# Designing a minibinder against a phenylacetic acid degradation protein

The starting design is an 88-residue minibinder that lays its strands across a helix of the target, a phenylacetic acid degradation protein from Betaproteobacteria. All structures and binding effects here are computed and would need testing by experiment.

Target sequence: MDVSAALVNSINERSSFNRWLGIEVVEVAAGSVSLKIKWREEFGQYSGHLHAGIIGTMIDTACGFSGLTVTTSKFLASNFSVNFLRPAVGDSFVAEAQVIKRGRLQIFTRCDLYSLNGSEKKLVANGDTILCVLPESDWND

Starting binder: SKINKKEFKKKLEERLKEKLKEKGYSFKKVLVYRPLEDDGPIAVVVDDKGNELVLFPDGSSFSLKGMDEEEIKIIKEAFNEVFKEMKN

The two are predicted to dock like this:
């Protein structure tokens, strides 16, 4: 399947929430997408770590975008899960998503979220998402 | 009426070949997507230089690199024509 970085970037740019977060598409390849955000104080939870909701957003978005690299079909996330592994503290955060398996009806994805602090890169969360592929039928029938 | 993804791609490729050749442009490939939130096709047209233009059913477009404005206009016209023809 051919891959379009322009498509992923265009979908990202069309989301006002993604623009508010400042999500940058860093890499798009077959079966993988990397996203980055810069730390902002507004992203902090009570202790000043990256809010769990934003961690979830980064993982969910990266996994969803990775689906665009393996199918042109319509799909919906059926779930996603997140494991919080370290305090999310850094100048920026990178979500690295991979398609683990492209099934006929489901796309299994995984994402690791890293904090970046100068040259240090630490795994702060991981998660997975199952994308359900909808029937390939005509639009608007 | 429904728009078949494979048929839309085929018709778009045919229309692009006609319109782009006339003006000295060409394309390498076309990808057609059906995203969650749109009721019509999203297309990506890749020209021979590797420039990509993303086309949305609402008539907007997106590219990462500067693409010739004339080329963009021709591609958008082809997309909109095929979409309109196939919507009914």
């Amino acid at each position: 399947m051919d891959v379009s970085a322009a498509l992923v970037n265009s979908i990202n740019e069309r989301s006002s929430f993604n623009r508010w977060l400042g999500i940058e598409v860093v890499e798009v390849a077959a079966g993988s997408v990397s996203l980055k955000i810069k730390w902002r104080e507004e992203f902090g939870q009570y202790s000043g770590h990256l809010h769990a909701g934003i961690i979830g957003t980064m993982i969910d978005t990266a996994c969803g975008f990775s689906g665009l690299t393996v199918t042109t079909s319509k799909f919906l996330a059926s779930n996603f899960s997140v494991n919080f592994l370290r305090p999310a503290v850094g100048d920026s955060f990178v979500a690295e998503a991979q398609v683990i398996k492209r099934g006929r009806l489901q796309i299994f994805t995984r994402c690791d979220l890293y904090s970046l602090n100068g040259s240090e890169k630490k795994l702060v969360a991981n998660g997975d998402t199952i994308l359900c592929v909808l029937p390939e039928s005509d639009w608007n029938d | 009426s429904k728009i078949n993804k494979k048929e839309f791609k085929k018709k778009l490729e045919e229309r692009l070949k006609e319109k782009l050749k006339e003006k000295g442009y060409s394309f390498k490939k076309v990808l057609v997507y059906r995203p969650l939130e749109d009721d019509g096709p999203i297309a990506v047209v890749v020209d021979d230089k590797g420039n990509e233009l993303v086309l949305f059913p609402d008539g907007s477009s997106f590219s990462l690199k500067g693409m010739d404005e004339e080329e963009i206009k021709i591609i958008k016209e082809a997309f909109n024509e095929v979409f309109k023809e196939m919507k009914n």

Binder V44, V54, F56, F62 and L64 cover the target's S4 to R14 stretch. The binder's central loop, around R34, runs beside target T72 to L76, while its N-terminal segment meets the target's tail around W139. Below, target residues are marked as such, and all others belong to the binder.

## The strands and central loop

What does D38E/F56Y do to the starting design?

Result: Predicted binding is essentially unchanged, so the starting design remains the current lead. Y56 on strand 3 still rests against target R14 and now hydrogen bonds to target S10. Neither acid at loop position 38 makes a lasting contact.

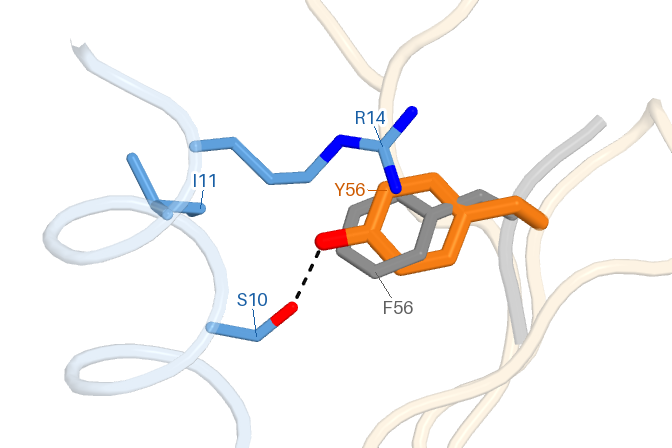
F56Y beside target S10, I11 and R14, with the old side chain gray, the new one orange and target residues blue. Here and below, any dashes link polar atoms that lie close in one sampled model; the description keeps to bonds found in a majority of the models.

How does P35L/L36P, a swap within the central loop, fare?

Result: The modelled interaction gets stronger, and this variant becomes the current lead. P35 only grazed target K74, whereas L35 reaches target I11. P36 stays against target K74 and L76 but gives up leucine's backbone hydrogen bond and its contact with target F75. D38 also gains contact with target W139. The new hydrophobic pairing may help, though the edits are not tested separately.

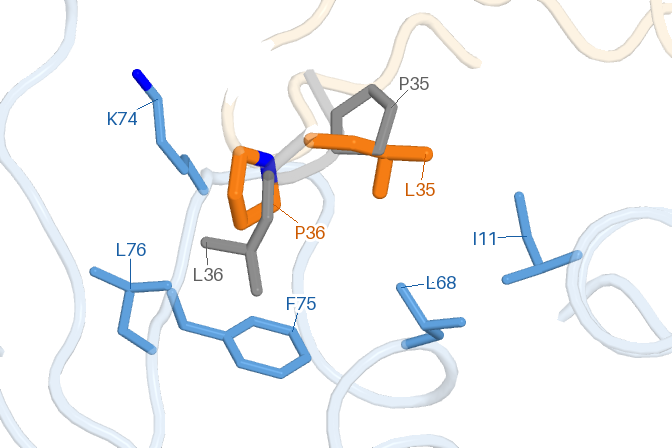
P35L/L36P near target I11, K74, F75 and L76.

What happens with I3N/V54W?

Result: The predicted effect is strongly negative, with no reliable bound arrangement. I3 lay against target W139, and V54 on strand 3 fitted against target A6, L7 and S10. Tryptophan may be too large for that space, and asparagine removes a hydrophobic contact.

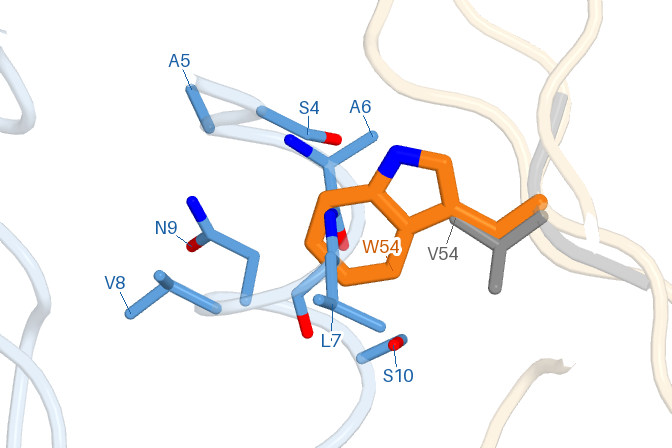
V54W laid onto the earlier design's pose, near target A6, L7 and S10.

Does Y33I/G40S change the fit?

Result: The modelled interaction stays about the same. On strand 1, I33 touches target L7 and T72 as tyrosine did, suggesting the ring is dispensable. S40 loses glycine's backbone hydrogen bond to target W139, while nearby D39 gains a salt bridge with target K74.

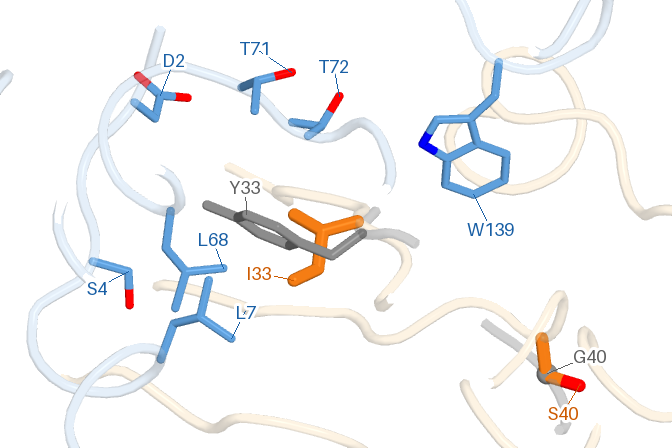
Y33I/G40S with target L7, T72 and W139.

## The N-terminal segment and its neighbors

What follows from S1E/I3A?

Result: There is little predicted change. E1 loses serine's backbone hydrogen bond to target D141. A3 retains both the backbone bond and the contact with target W139, so a large side chain seems unnecessary there.

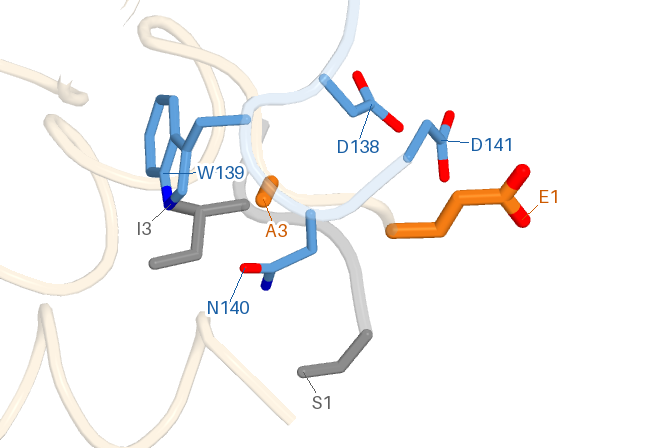
S1E/I3A beside target D138 to D141.

How does the interface respond to K2Q/L35W?

Result: These edits are predicted to weaken binding. Q2 stays against target D138 and adds a hydrogen bond to target D141. W35 extends beyond target I11 to target L68 and F75. However, S1, N4 and R34 lose hydrogen bonds to the target's tail, which may outweigh the gains.

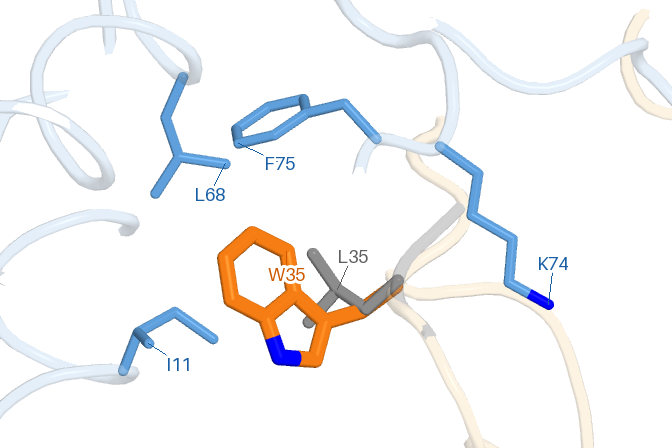
L35W among target I11, L68, K74 and F75.

What is the effect of K5I/Y33K?

Result: Predicted binding is much weaker. K5, on helix 1, hydrogen bonded to target T72, formed a salt bridge with target E136 and lay against target W139. Uncharged I5 keeps none of this, and neighboring bonds to the tail disappear. K33 preserves tyrosine's contacts and adds a bond to the target T71 backbone, making K5I the likelier cause.

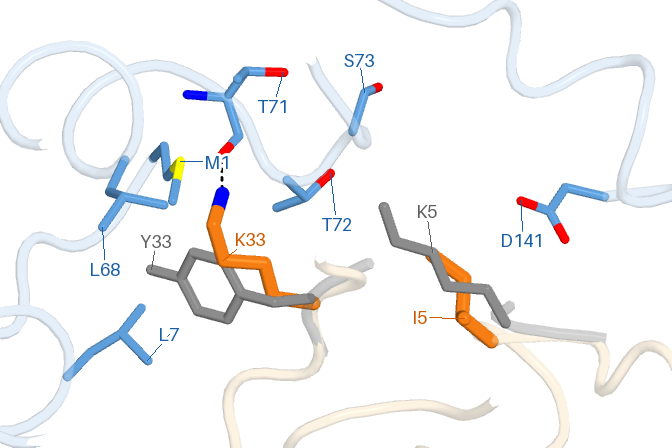
K5I/Y33K near target L7, T71, T72 and S73.

How about K5R/E52R?

Result: The pair is computed to be highly unfavorable. R5 keeps lysine's contacts and adds a hydrogen bond to target S73. On strand 3, R52 loses glutamate's hydrogen bonds to target S4 and A6 and reaches toward target M1 and V3. An acid suits the exposed backbone NH groups at the start of a helix, so the charge reversal is the more plausible cause.

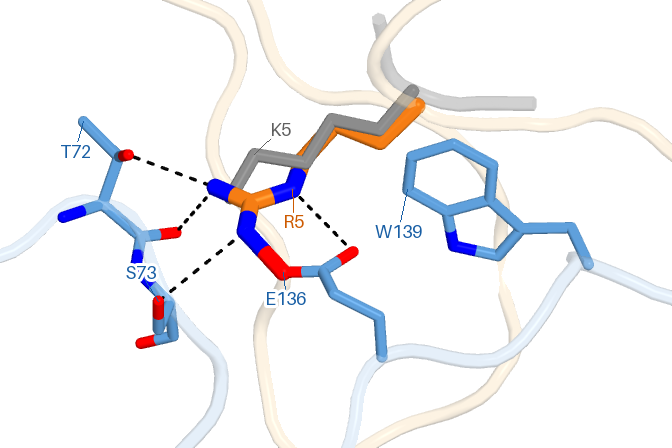
K5R with target T72, S73, E136 and W139.

## The face along the target helix

What does E52R/S60D do?

Result: The modelled interaction gets far weaker, and the binder's placement becomes uncertain. The edits replace the side chains that hydrogen bonded to target S4 and, from strand 4, to target R14. Aspartate could in principle suit that arginine, but its own effect cannot be separated from E52R.

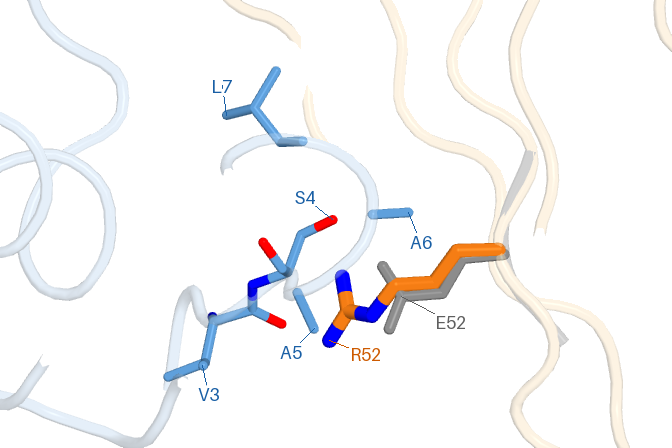
E52R laid onto the earlier design's pose, near target V3 to L7.

What comes of D38L/F56E?

Result: The predicted effect is large and negative. E56 forms a hydrogen bond with target S10 and a salt bridge with target R14, while L38 loses aspartate's contacts with target W139. The new polar pairings may be poor substitutes for an aromatic ring covering the helix.

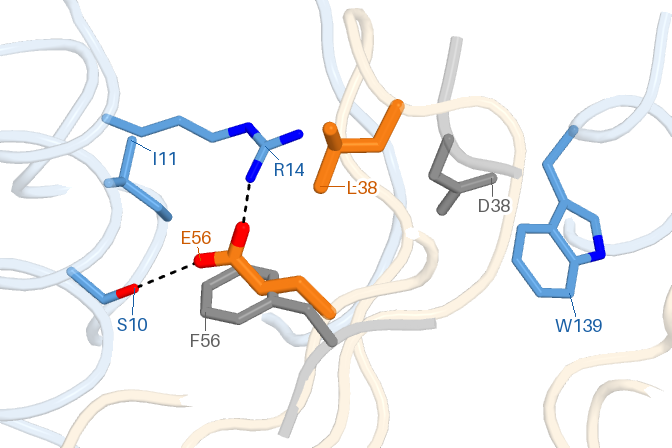
D38L/F56E with target S10, I11, R14 and W139.

And D38N/F56V, at the same positions?

Result: Predicted binding is weaker. V56 loses target S10 and only brushes target R14, and N38 scarcely reaches target W139. This again suggests a role for the ring, although the acid at position 38 is also gone.

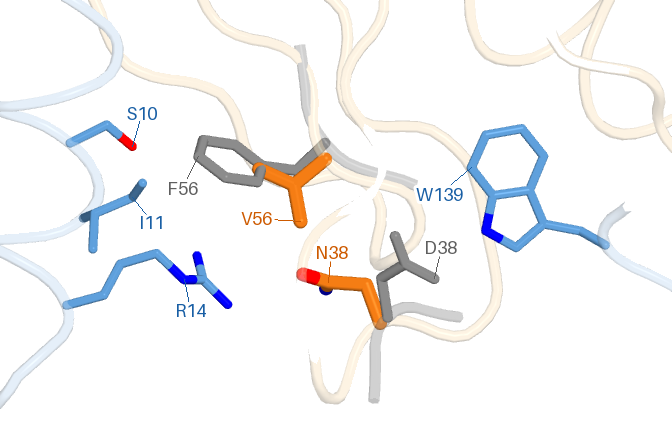
D38N/F56V with target S10, I11, R14 and W139.

How does S1I/F62H fare?

Result: It is predicted to weaken binding sharply. F62 on strand 4 spanned target A6, N9, S10 and E13. H62 touches target S10 and hydrogen bonds to target E13, covering less of the helix. I1 loses the backbone bond to target D141, but that loss was tolerated with S1E/I3A, which points toward F62H.

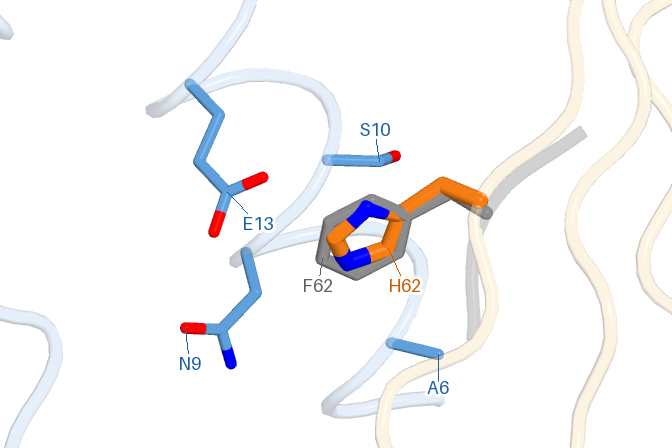
F62H against target A6, N9, S10 and E13.

What happens with Y33T/E52H?

Result: The modelled interaction gets much weaker. T33 keeps its contacts with target L7 and T72 and bonds to the latter's backbone, while R34 loses its own bond there. H52 leaves target S4 for target M1 and V3, as arginine did. Either disturbance could contribute.

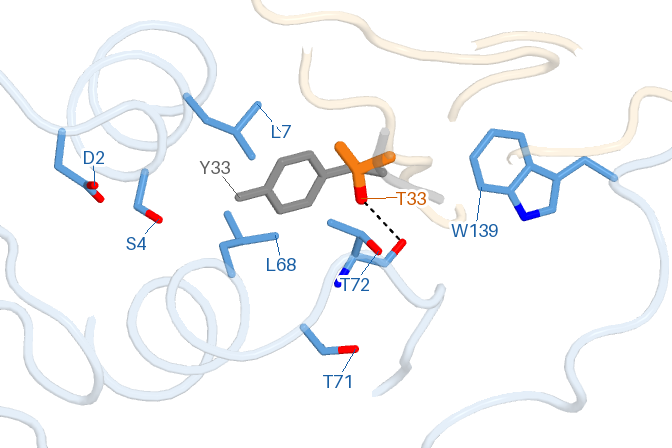
Y33T near target L7, T71 and T72.

## The central loop and adjoining strands

What is the effect of R34V/F62N?

Result: This combination is computed to be very unfavorable. V34 still touches target K74 and W139 but lacks arginine's hydrogen bonds to target T72 and S137. N62 bonds to target S10 and E13 while losing target A6 and N9. As with histidine, polar bonds seem not to replace phenylalanine's coverage.

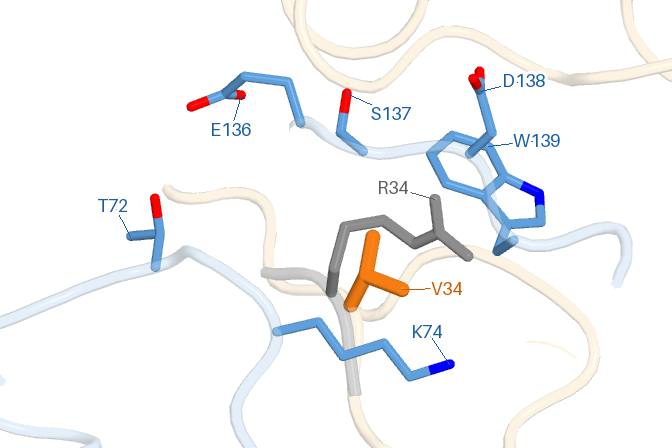
R34V with target T72, K74, S137 and W139.

Does N4L/P36S make a difference?

Result: Predicted binding holds roughly steady. L4 loses asparagine's hydrogen bond to target D138, and S36 hardly meets target K74, whereas proline lay against target K74 and L76. R34 gains a backbone bond to target K74 and L35 reaches target L68, which may compensate.

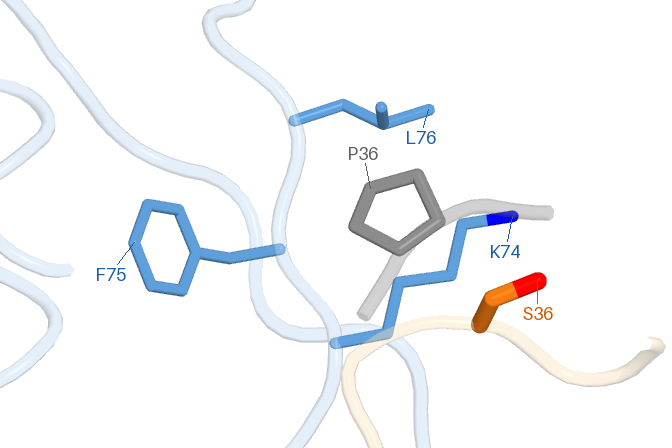
P36S beside target K74, F75 and L76.

What follows from D38F/I42R?

Result: Predicted binding is far weaker, and no dependable complex emerges. F38 replaces an acid that bonded to target W139. On strand 2, R42 puts a long, charged side chain where isoleucine lightly touched target L7. Crowding or burial of that charge is possible, but there are no reliable contacts to confirm it.

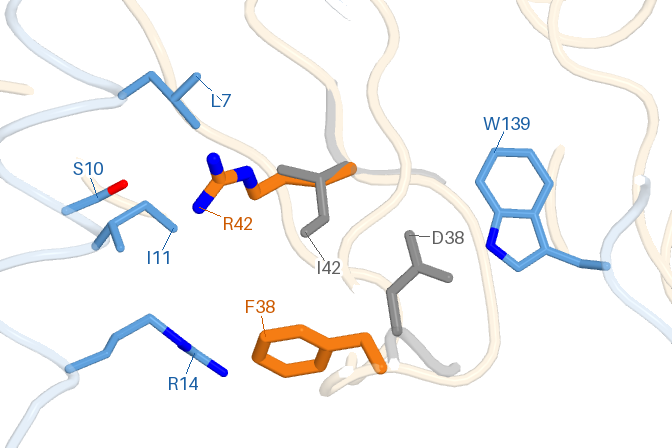
D38F/I42R laid onto the earlier design's pose, near target L7, I11, R14 and W139.

How does the design take R34K/E52L?

Result: The predicted effect is heavily negative. K34 keeps the charge and the contacts with target K74 and W139, yet loses the hydrogen bonds to target T72 and S137. L52 touches target D2, V3 and A6, but its side chain cannot hydrogen bond to target S4. Both losses may matter.

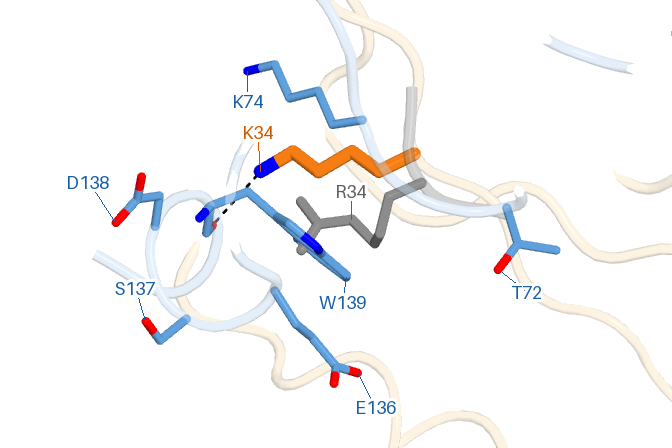
R34K with target T72, K74, S137 and W139.

What does I42V/F56Y do?

Result: The modelled interaction gets stronger, making this variant the current lead. V42, like isoleucine, only skims target L7. Y56 keeps the ring against target S10 and R14 and adds a hydrogen bond to target S10. R34 gains backbone bonds to target K74 and D138. F56Y brought no clear gain alongside D38E in the starting design, so the credit cannot go to tyrosine alone.

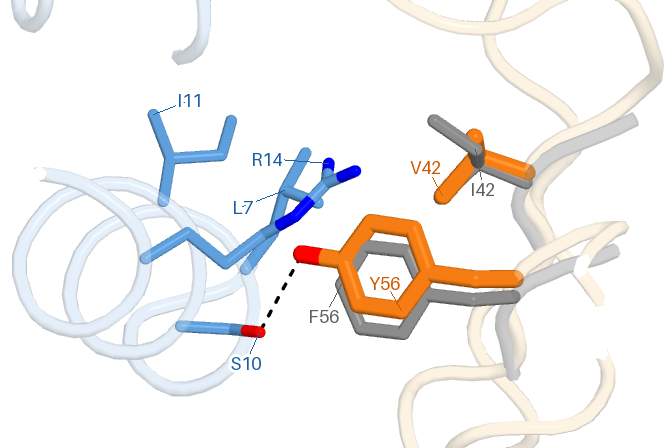
I42V/F56Y with target L7, S10, I11 and R14.

## What this target wants from a binder

The best design carries P35L/L36P/I42V/F56Y. Its interface is confidently modelled, and its predicted binding is much stronger than the starting design's.

Final binder: SKINKKEFKKKLEERLKEKLKEKGYSFKKVLVYRLPEDDGPVAVVVDDKGNELVLYPDGSSFSLKGMDEEEIKIIKEAFNEVFKEMKN

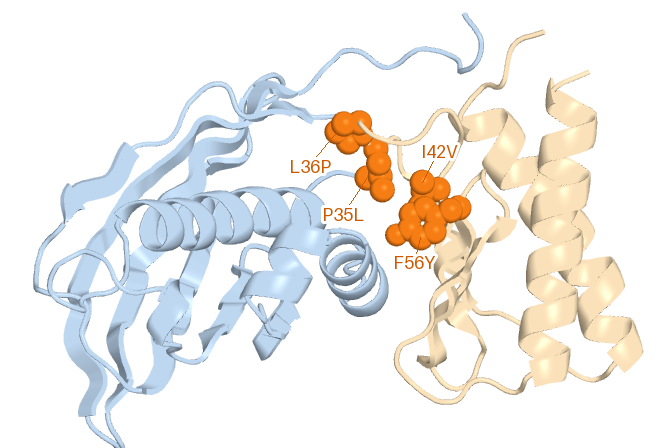
The final complex, with the target pale blue, the binder pale orange and side chains that differ from the start as orange spheres.

Because the edits came in pairs, preferences at single positions are inferences. Along the target helix, the predictions favor a compact valine at 54, an aromatic ring at 56 and phenylalanine at 62. They also favor glutamate at 52, hydrogen bonded to target S4, since every variant replacing it has much weaker predicted binding.

Between target T72 and the tail, the predictions favor a positive side chain at 5, paired with target E136, and arginine at 34 for its hydrogen bonds. In the central loop, they favor leucine at 35 against target I11 and an acid at 38, which finally pairs with target R14. Positions 1, 3, 4, 33, 36 and 40 each tolerate at least one alternative.

The predictions disfavor bulk at 35 and 54, arginine at 42, and trading the rings at 56 and 62 for smaller or more polar side chains, even when those add hydrogen bonds or a salt bridge.